Point mutations in a minibinder against a Flavobacteriaceae DUF2007 domain-containing protein

Target, the DUF2007 domain-containing protein: MTEEYTKVFTESTIIVKRLHTILKEAGVSSRLSDRVESARLGGFGVPPNSVELFVLNEDIKKAQPIIDSFKEKINS

Starting binder: SMKEKAAEKISREILEAIDDILDIAKKYKSADVVLRKTDEFIAKKLAEIDEEGFDEETEEELLELLRLIKALAIRVAARVRRDNRAAARRNN

Modelled complex:
């Protein structure tokens, strides 16, 4: 089975939802994946930065500058 | 539908507020200002959601986004406090 997506970002739900919207407006399809099951064993529900964002391999070149710019904004 | 478009618009505005929260943190460098302006935004959105009269599922989705925005603002405010403390130590 051939993988079509690459994980490009992991953060809290709201931050990943924001990046997903930014990418969508730029014409880049992305998918969210929730790691709820692994966080359940920690006893406090979903960890704040457990949501993963995936982008189609063919779109990574277009997506990467957008993701990099976003990362700078949320970390500065 | 018109209600579906209204929900999408409110959802988009809530997500765009992330940019505003980060900008407020940089501009004012005050945890209290970040939290106060976030609470003002949330109150405004709650009123908008109540006025629209969305179904129960749609309303809960929007309320969850507002809860997440508050959690983000708390994280950002904490970071502001840490940065301010670090800057004060550097000047000593």
């Amino acid at each position: 089975m051939t993988e079509e997506y690459t994980k490009v970002f992991t953060e809290s739900t709201i931050i990943v939802k924001r990046l997903h919207t930014i990418l969508k407006e730029a014409g880049v399809s992305s998918r969210l994946s929730d790691r709820v099951e692994s966080a359940r064993l920690g006893g406090f529900g979903v960890p704040p930065n457990s949501v993963e964002l995936f982008v189609l391999n063919e779109d990574i070149k277009k997506a990467q500058p957008i993701i990099d710019s976003f990362k700078e904004k949320i970390n500065s | 539908s018109m209600k579906e478009k209204a929900a999408e618009k409110i959802s988009r505005e809530i997500l765009e507020a992330i940019d505003d929260i980060l900008d407020i943190a940089k501009k004012y460098k005050s945890a209290d200002v970040v939290l106060r302006k976030t609470d003002e935004f949330i109150a405004k959105k709650l009123a908008e959601i109540d006025e629209e009269g969305f179904d129960e599922e749609t309303e809960e989705e929007l309320l969850e986004l507002l809860r997440l925005i508050k959690a983000l603002a708390i994280r950002v405010a904490a970071r502001v406090r840490r940065d301010n403390r670090a800057a004060a130590r550097r000047n000593n």

Nothing was tested at the bench, so all structures and effects on binding here are a model's predictions.

1. When Arg79Met was introduced into the starting binder, which served as the first baseline, the complex was predicted to be weaker. Arg79, on the binder's third helix, had donated a hydrogen bond to the backbone of target Ile74, near the end of a target helix. Methionine is also long and flexible, but its side chain has no charge and no donor. The variant could not be placed reliably on the target, so the missing bond was a likely cause at most. Arg79 stayed.

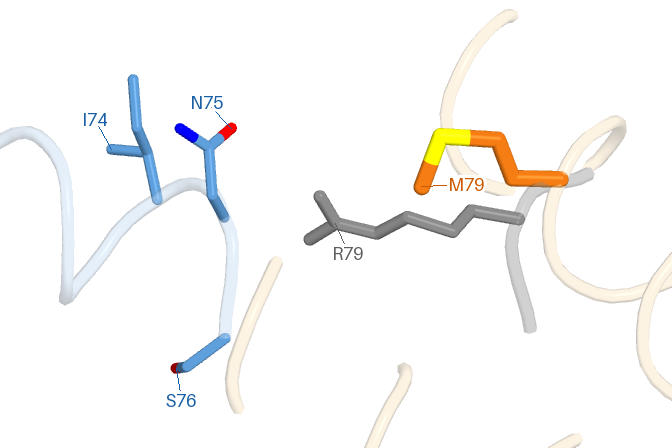
Arg79Met, with the old side chain in gray, the new one in orange, and target Ile74, Asn75 and Ser76 in blue. These views use one predicted model apiece and draw its polar contacts as dashes; the text goes by what most predictions agree on, which may be fewer bonds.

2. As far as predicted binding went, Glu16Trp was detrimental. Glu16, on the binder's first helix, had rested against target Arg18 while lying close to the like charge of target Glu25. Removing that repulsion might have helped, but tryptophan also added a large ring and took an acid away from the target's arginine. With the variant's binding mode uncertain, these effects could not be separated, and Glu16 was kept.

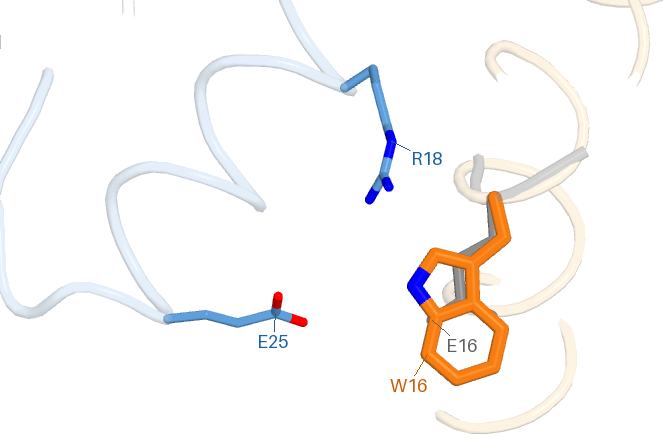
Glu16Trp laid onto the earlier design's pose, beside target Arg18 and Glu25.

3. For Arg75Trp, computed binding was lower than for the baseline. From the third helix, binder Arg75 had formed a salt bridge with target Glu11 and a hydrogen bond with Ser12, in a target loop. A rigid, neutral indole cannot pair with a carboxylate as arginine does, and it probably suited this polar patch poorly. No dependable complex emerged, and the mutation was dropped.

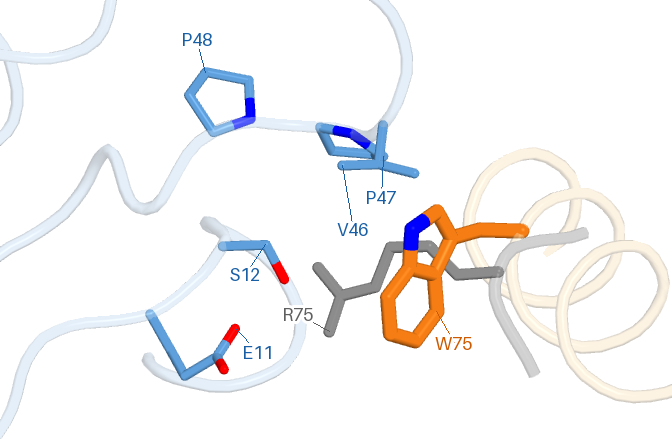
Arg75Trp with target Glu11, Ser12, Val46, Pro47 and Pro48.

4. Taken alone, the Leu68Gln variant was expected to bind about as tightly as the baseline. Leu68, on the binder's third helix, had lain against target Thr13 and Ile14, and glutamine touched the same residues. Its methylene groups apparently supplied enough reach and surface to stand in for leucine despite the polar tip. With nothing gained, Leu68 remained.

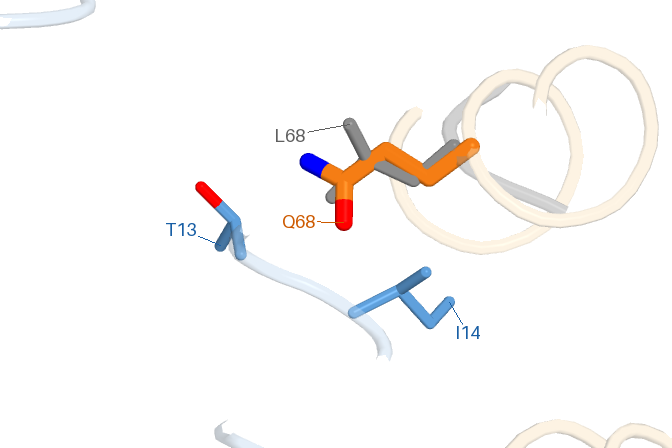
Leu68Gln next to target Thr13 and Ile14.

5. Carrying Leu68Asn, the binder was impaired in predicted binding relative to the baseline. Leucine's contacts with target Thr13 and Ile14 gave way to a complex too uncertain to interpret. Asparagine has the same amide as glutamine on a chain one methylene shorter, so polarity alone was an unlikely culprit. Shorter reach or asparagine's poorer fit in a helix would account for both results. The baseline kept its leucine.

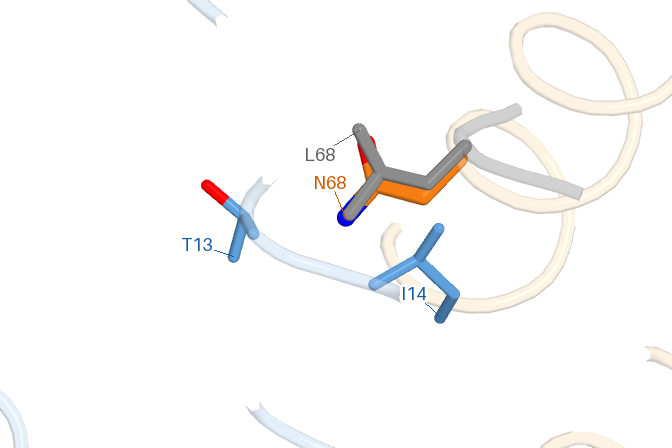
Leu68Asn next to target Thr13 and Ile14.

6. When Arg79His was introduced, the modelled complex was weaker, and the mutation was set aside. Histidine can donate a hydrogen bond, but it is much shorter than arginine and mostly uncharged at neutral pH. It plausibly could not reach the backbone of target Ile74, although the model gave no trustworthy arrangement in which to check.

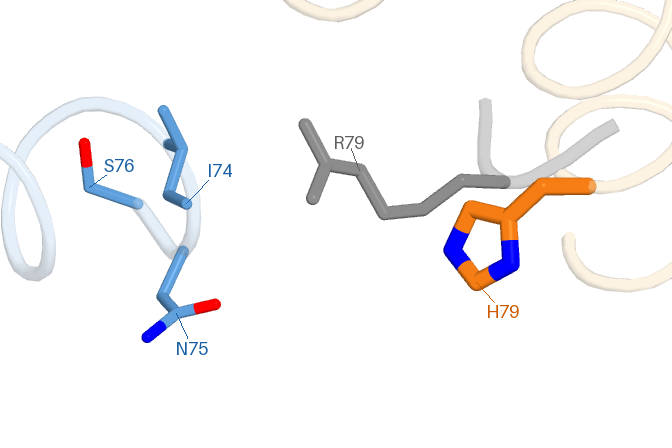
Arg79His with target Ile74, Asn75 and Ser76.

7. In terms of computed binding, Arg79Val was detrimental. Valine's short, branched side chain had nothing to replace the hydrogen bond to target Ile74, and it is also less comfortable in a helix than arginine. The binder's position on the target became uncertain, and the baseline stood.

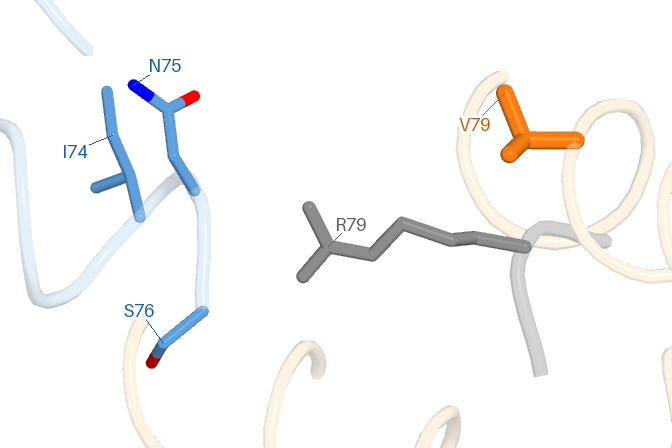
Arg79Val with target Ile74, Asn75 and Ser76.

8. For Arg79Phe, predicted binding was lower. Phenylalanine offered plenty of nonpolar surface but no donor for the backbone of target Ile74, and the variant found no well-defined binding mode. Together with methionine and valine, it suggested that hydrophobic side chains of quite different shapes could not replace this polar contact. Arg79 was retained.

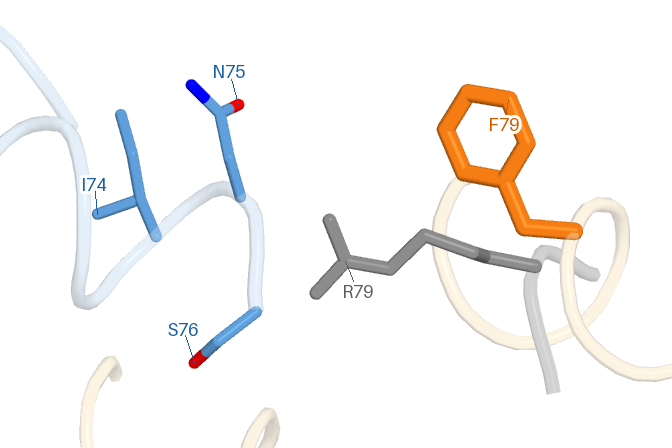
Arg79Phe with target Ile74, Asn75 and Ser76.

9. On its own, the Arg75Met variant was expected to bind less tightly than the baseline, and it was not carried forward. Methionine could reproduce neither the salt bridge to target Glu11 nor arginine's hydrogen bond to target Ser12, and its complex was poorly determined. Since a slim, flexible replacement had now lost just as tryptophan had, the missing guanidinium group was a better explanation than crowding.

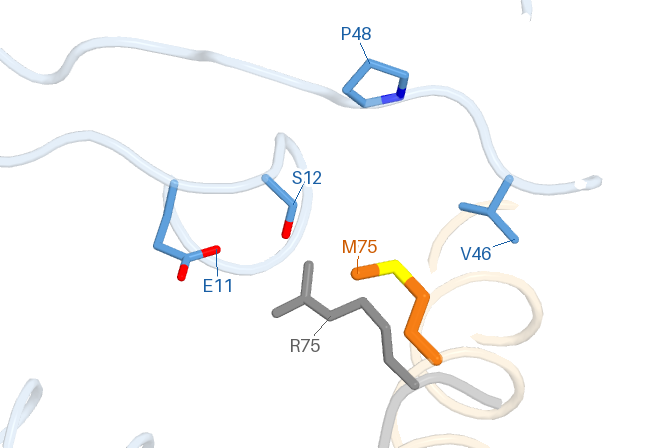
Arg75Met with target Glu11, Ser12, Val46 and Pro48.

10. Carrying Asp83Arg, the binder was improved in predicted binding. Asp83, about one turn beyond Arg79 on the binder's third helix, had made no lasting contact with the target. Arginine reached across and hydrogen-bonded to the backbone of target Asn75 and Ser76. The C-terminal end of a helix exposes carbonyl oxygens and carries a partial negative charge, so a long, positive donor probably suited this spot better than a short acid. This variant became the baseline.

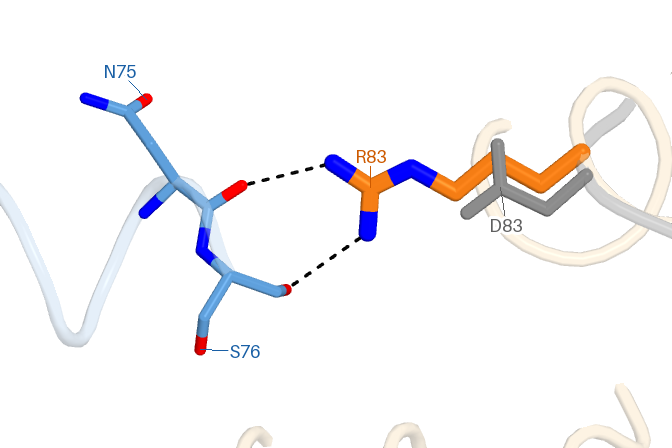
Asp83Arg beside target Asn75 and Ser76.

11. When Arg79Gln was introduced into that new baseline, the complex was predicted to be far weaker. Where arginine had bonded to the backbone of target Ile74, glutamine made no consistent contact, and the hydrogen bond from binder Arg75 to target Ser12 disappeared too. A shorter, neutral donor was apparently not enough. All the substitutions tried here pointed to a need for arginine's reach, its charge or both, and Arg79 stayed.

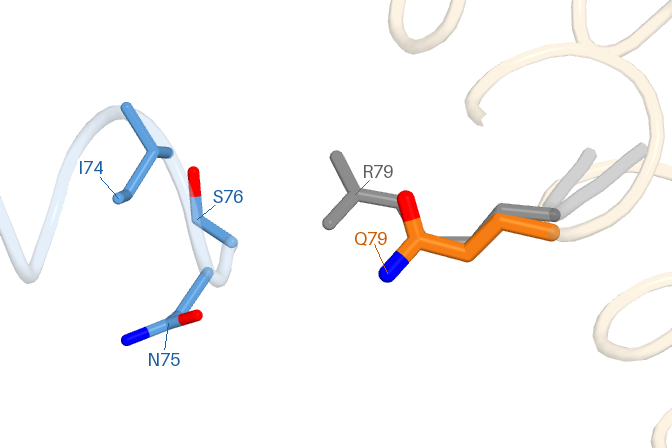
Arg79Gln with target Ile74, Asn75 and Ser76.

12. As far as modelled binding went, Ile69Lys was severely detrimental. Ile69, on the third helix, had helped binder Leu68 and Leu72 cover target Ile14. Lysine would bring a charge into that nonpolar cluster, probably at a high cost in lost hydration, though the variant could not be positioned well enough to show this. The mutation was discarded.

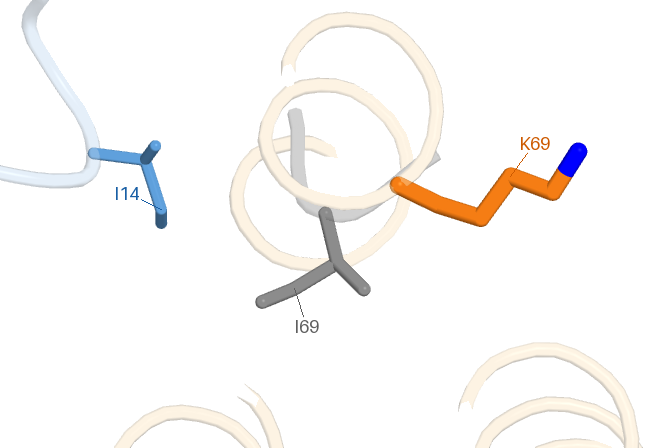
Ile69Lys laid onto the earlier design's pose, with target Ile14.

13. For Arg12Leu, computed binding was higher. Arg12, on the binder's first helix, had only grazed target Glu25, whereas leucine settled against target Thr21. Leucine sits well in a helix and can meet threonine's methyl group, so a snug nonpolar contact seemed to be worth more than a marginal approach between opposite charges. Leu12 joined Arg83 in the baseline.

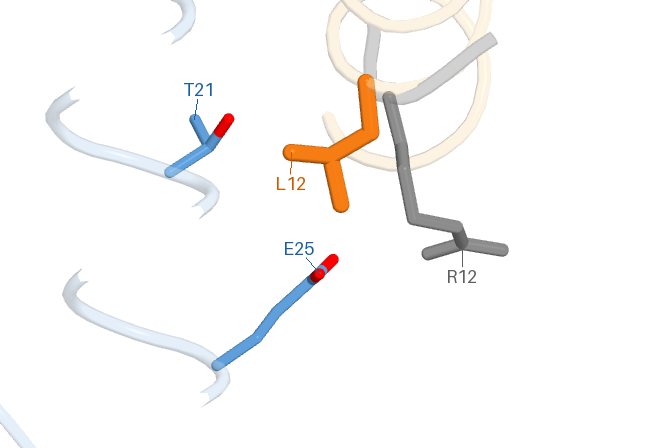
Arg12Leu with target Thr21 and Glu25.

14. Taken alone, the Arg83Thr variant was expected to bind much less tightly than the baseline. The hydrogen bonds to the backbone of target Asn75 and Ser76 were lost, and threonine found no stable contact in their place. This suggested that the earlier gain had come from what arginine added, since simply having no acid at this position did not preserve it. Arg83 was kept.

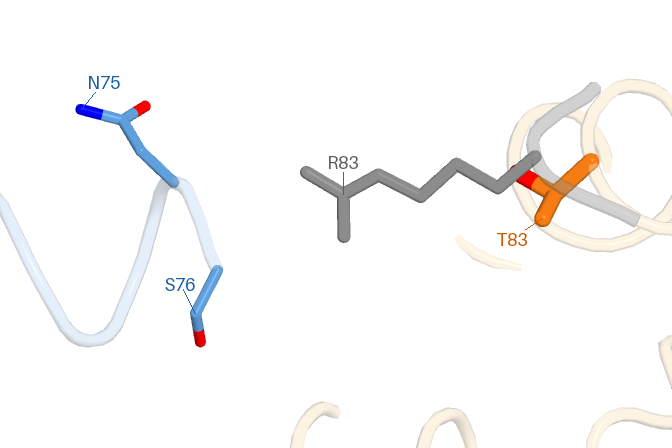
Arg83Thr beside target Asn75 and Ser76.

15. Carrying Leu15Trp, the binder was greatly impaired in predicted binding. Leu15, on the binder's first helix, had fitted against Ile14 and Lys17 on a target helix. Tryptophan is also hydrophobic but much larger, and it may have held the helices apart. The model gave no clear placement to confirm a clash, and Leu15 remained.

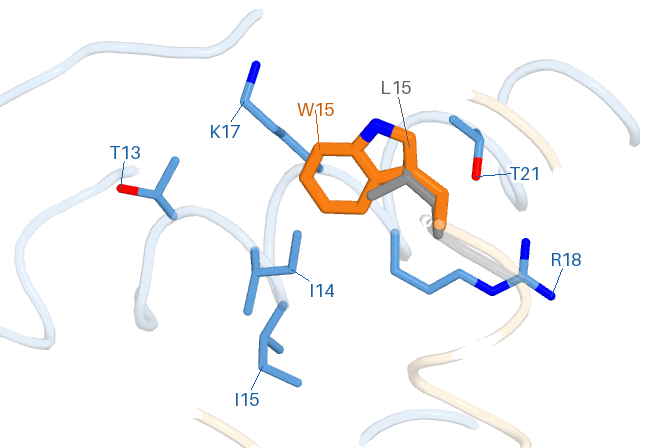
Leu15Trp laid onto the earlier design's pose, with target Thr13, Ile14, Ile15, Lys17, Arg18 and Thr21.

16. When Ile18Val was introduced, the modelled complex was tighter. In the baseline, Ile18 on the binder's first helix had touched target Ile14 and Arg18. Valine, one carbon smaller, kept only the contact with target Arg18, and binder Leu15 also lost touch with target Ile14. The contacts therefore did not explain the gain, and relief of slight crowding is only a guess. Val18 was carried forward.

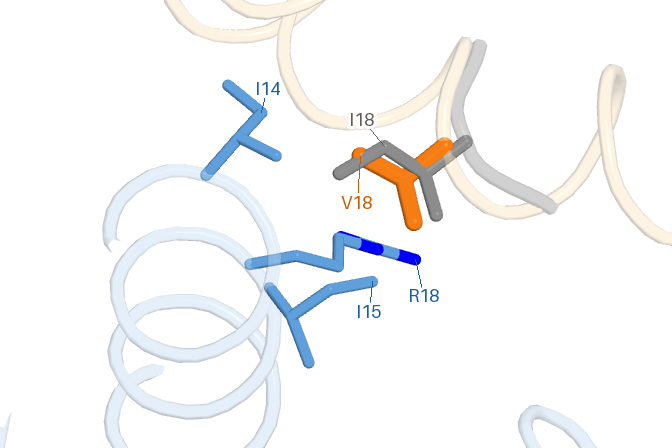
Ile18Val with target Ile14, Ile15 and Arg18.

The best design overall was Arg12Leu/Ile18Val/Asp83Arg, which had a confidently modelled interface and was predicted to bind far better than the starting binder.

Its sequence: SMKEKAAEKISLEILEAVDDILDIAKKYKSADVVLRKTDEFIAKKLAEIDEEGFDEETEEELLELLRLIKALAIRVAARVRRRNRAAARRNN

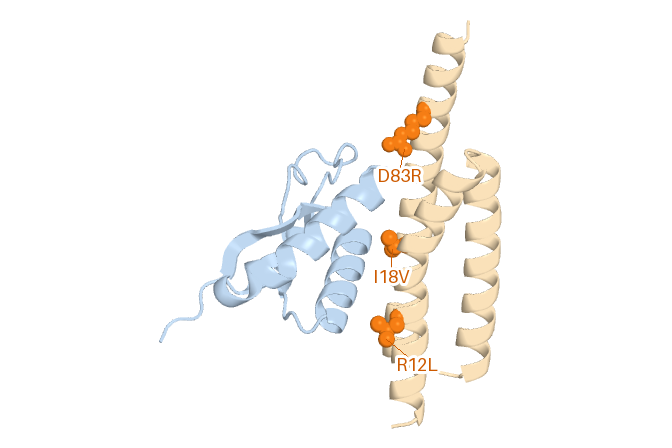
The whole final complex, with the target in pale blue, the binder in pale orange, and the side chains of Arg12Leu/Ile18Val/Asp83Arg as orange spheres.

For this target, the predictions favored a row of arginines along the binder's third helix. Arg79 and Arg83 bonded to the target backbone from Ile74 to Ser76, while binder Arg75 bonded to target Ser12, although its initial salt bridge to target Glu11 was absent from the final complex. Every replacement tried for these arginines lowered predicted binding, whether aromatic, aliphatic or polar.

Beside that row, the predictions favored medium-sized side chains at binder positions 68, 69 and 72, covering target Ile14. Position 68 accepted leucine or glutamine but fared worse with the shorter asparagine, and position 69 strongly preferred isoleucine to lysine. Leu72 was never varied.

On the binder's first helix, the preferred residues were modest aliphatic ones: Leu12 against target Thr21, Leu15 against target Lys17 and Val18 against target Arg18. Binder Asp19 and Asp23 formed salt bridges with target Arg18 and Lys73, respectively, and binder Leu22 lay against target Lys73 and Ile74, but their importance went untested. The changes to the binder that the predictions argued against were tryptophan at 15 or 16, asparagine at 68, lysine at 69, and giving up the long, positive donors at 75, 79 and 83.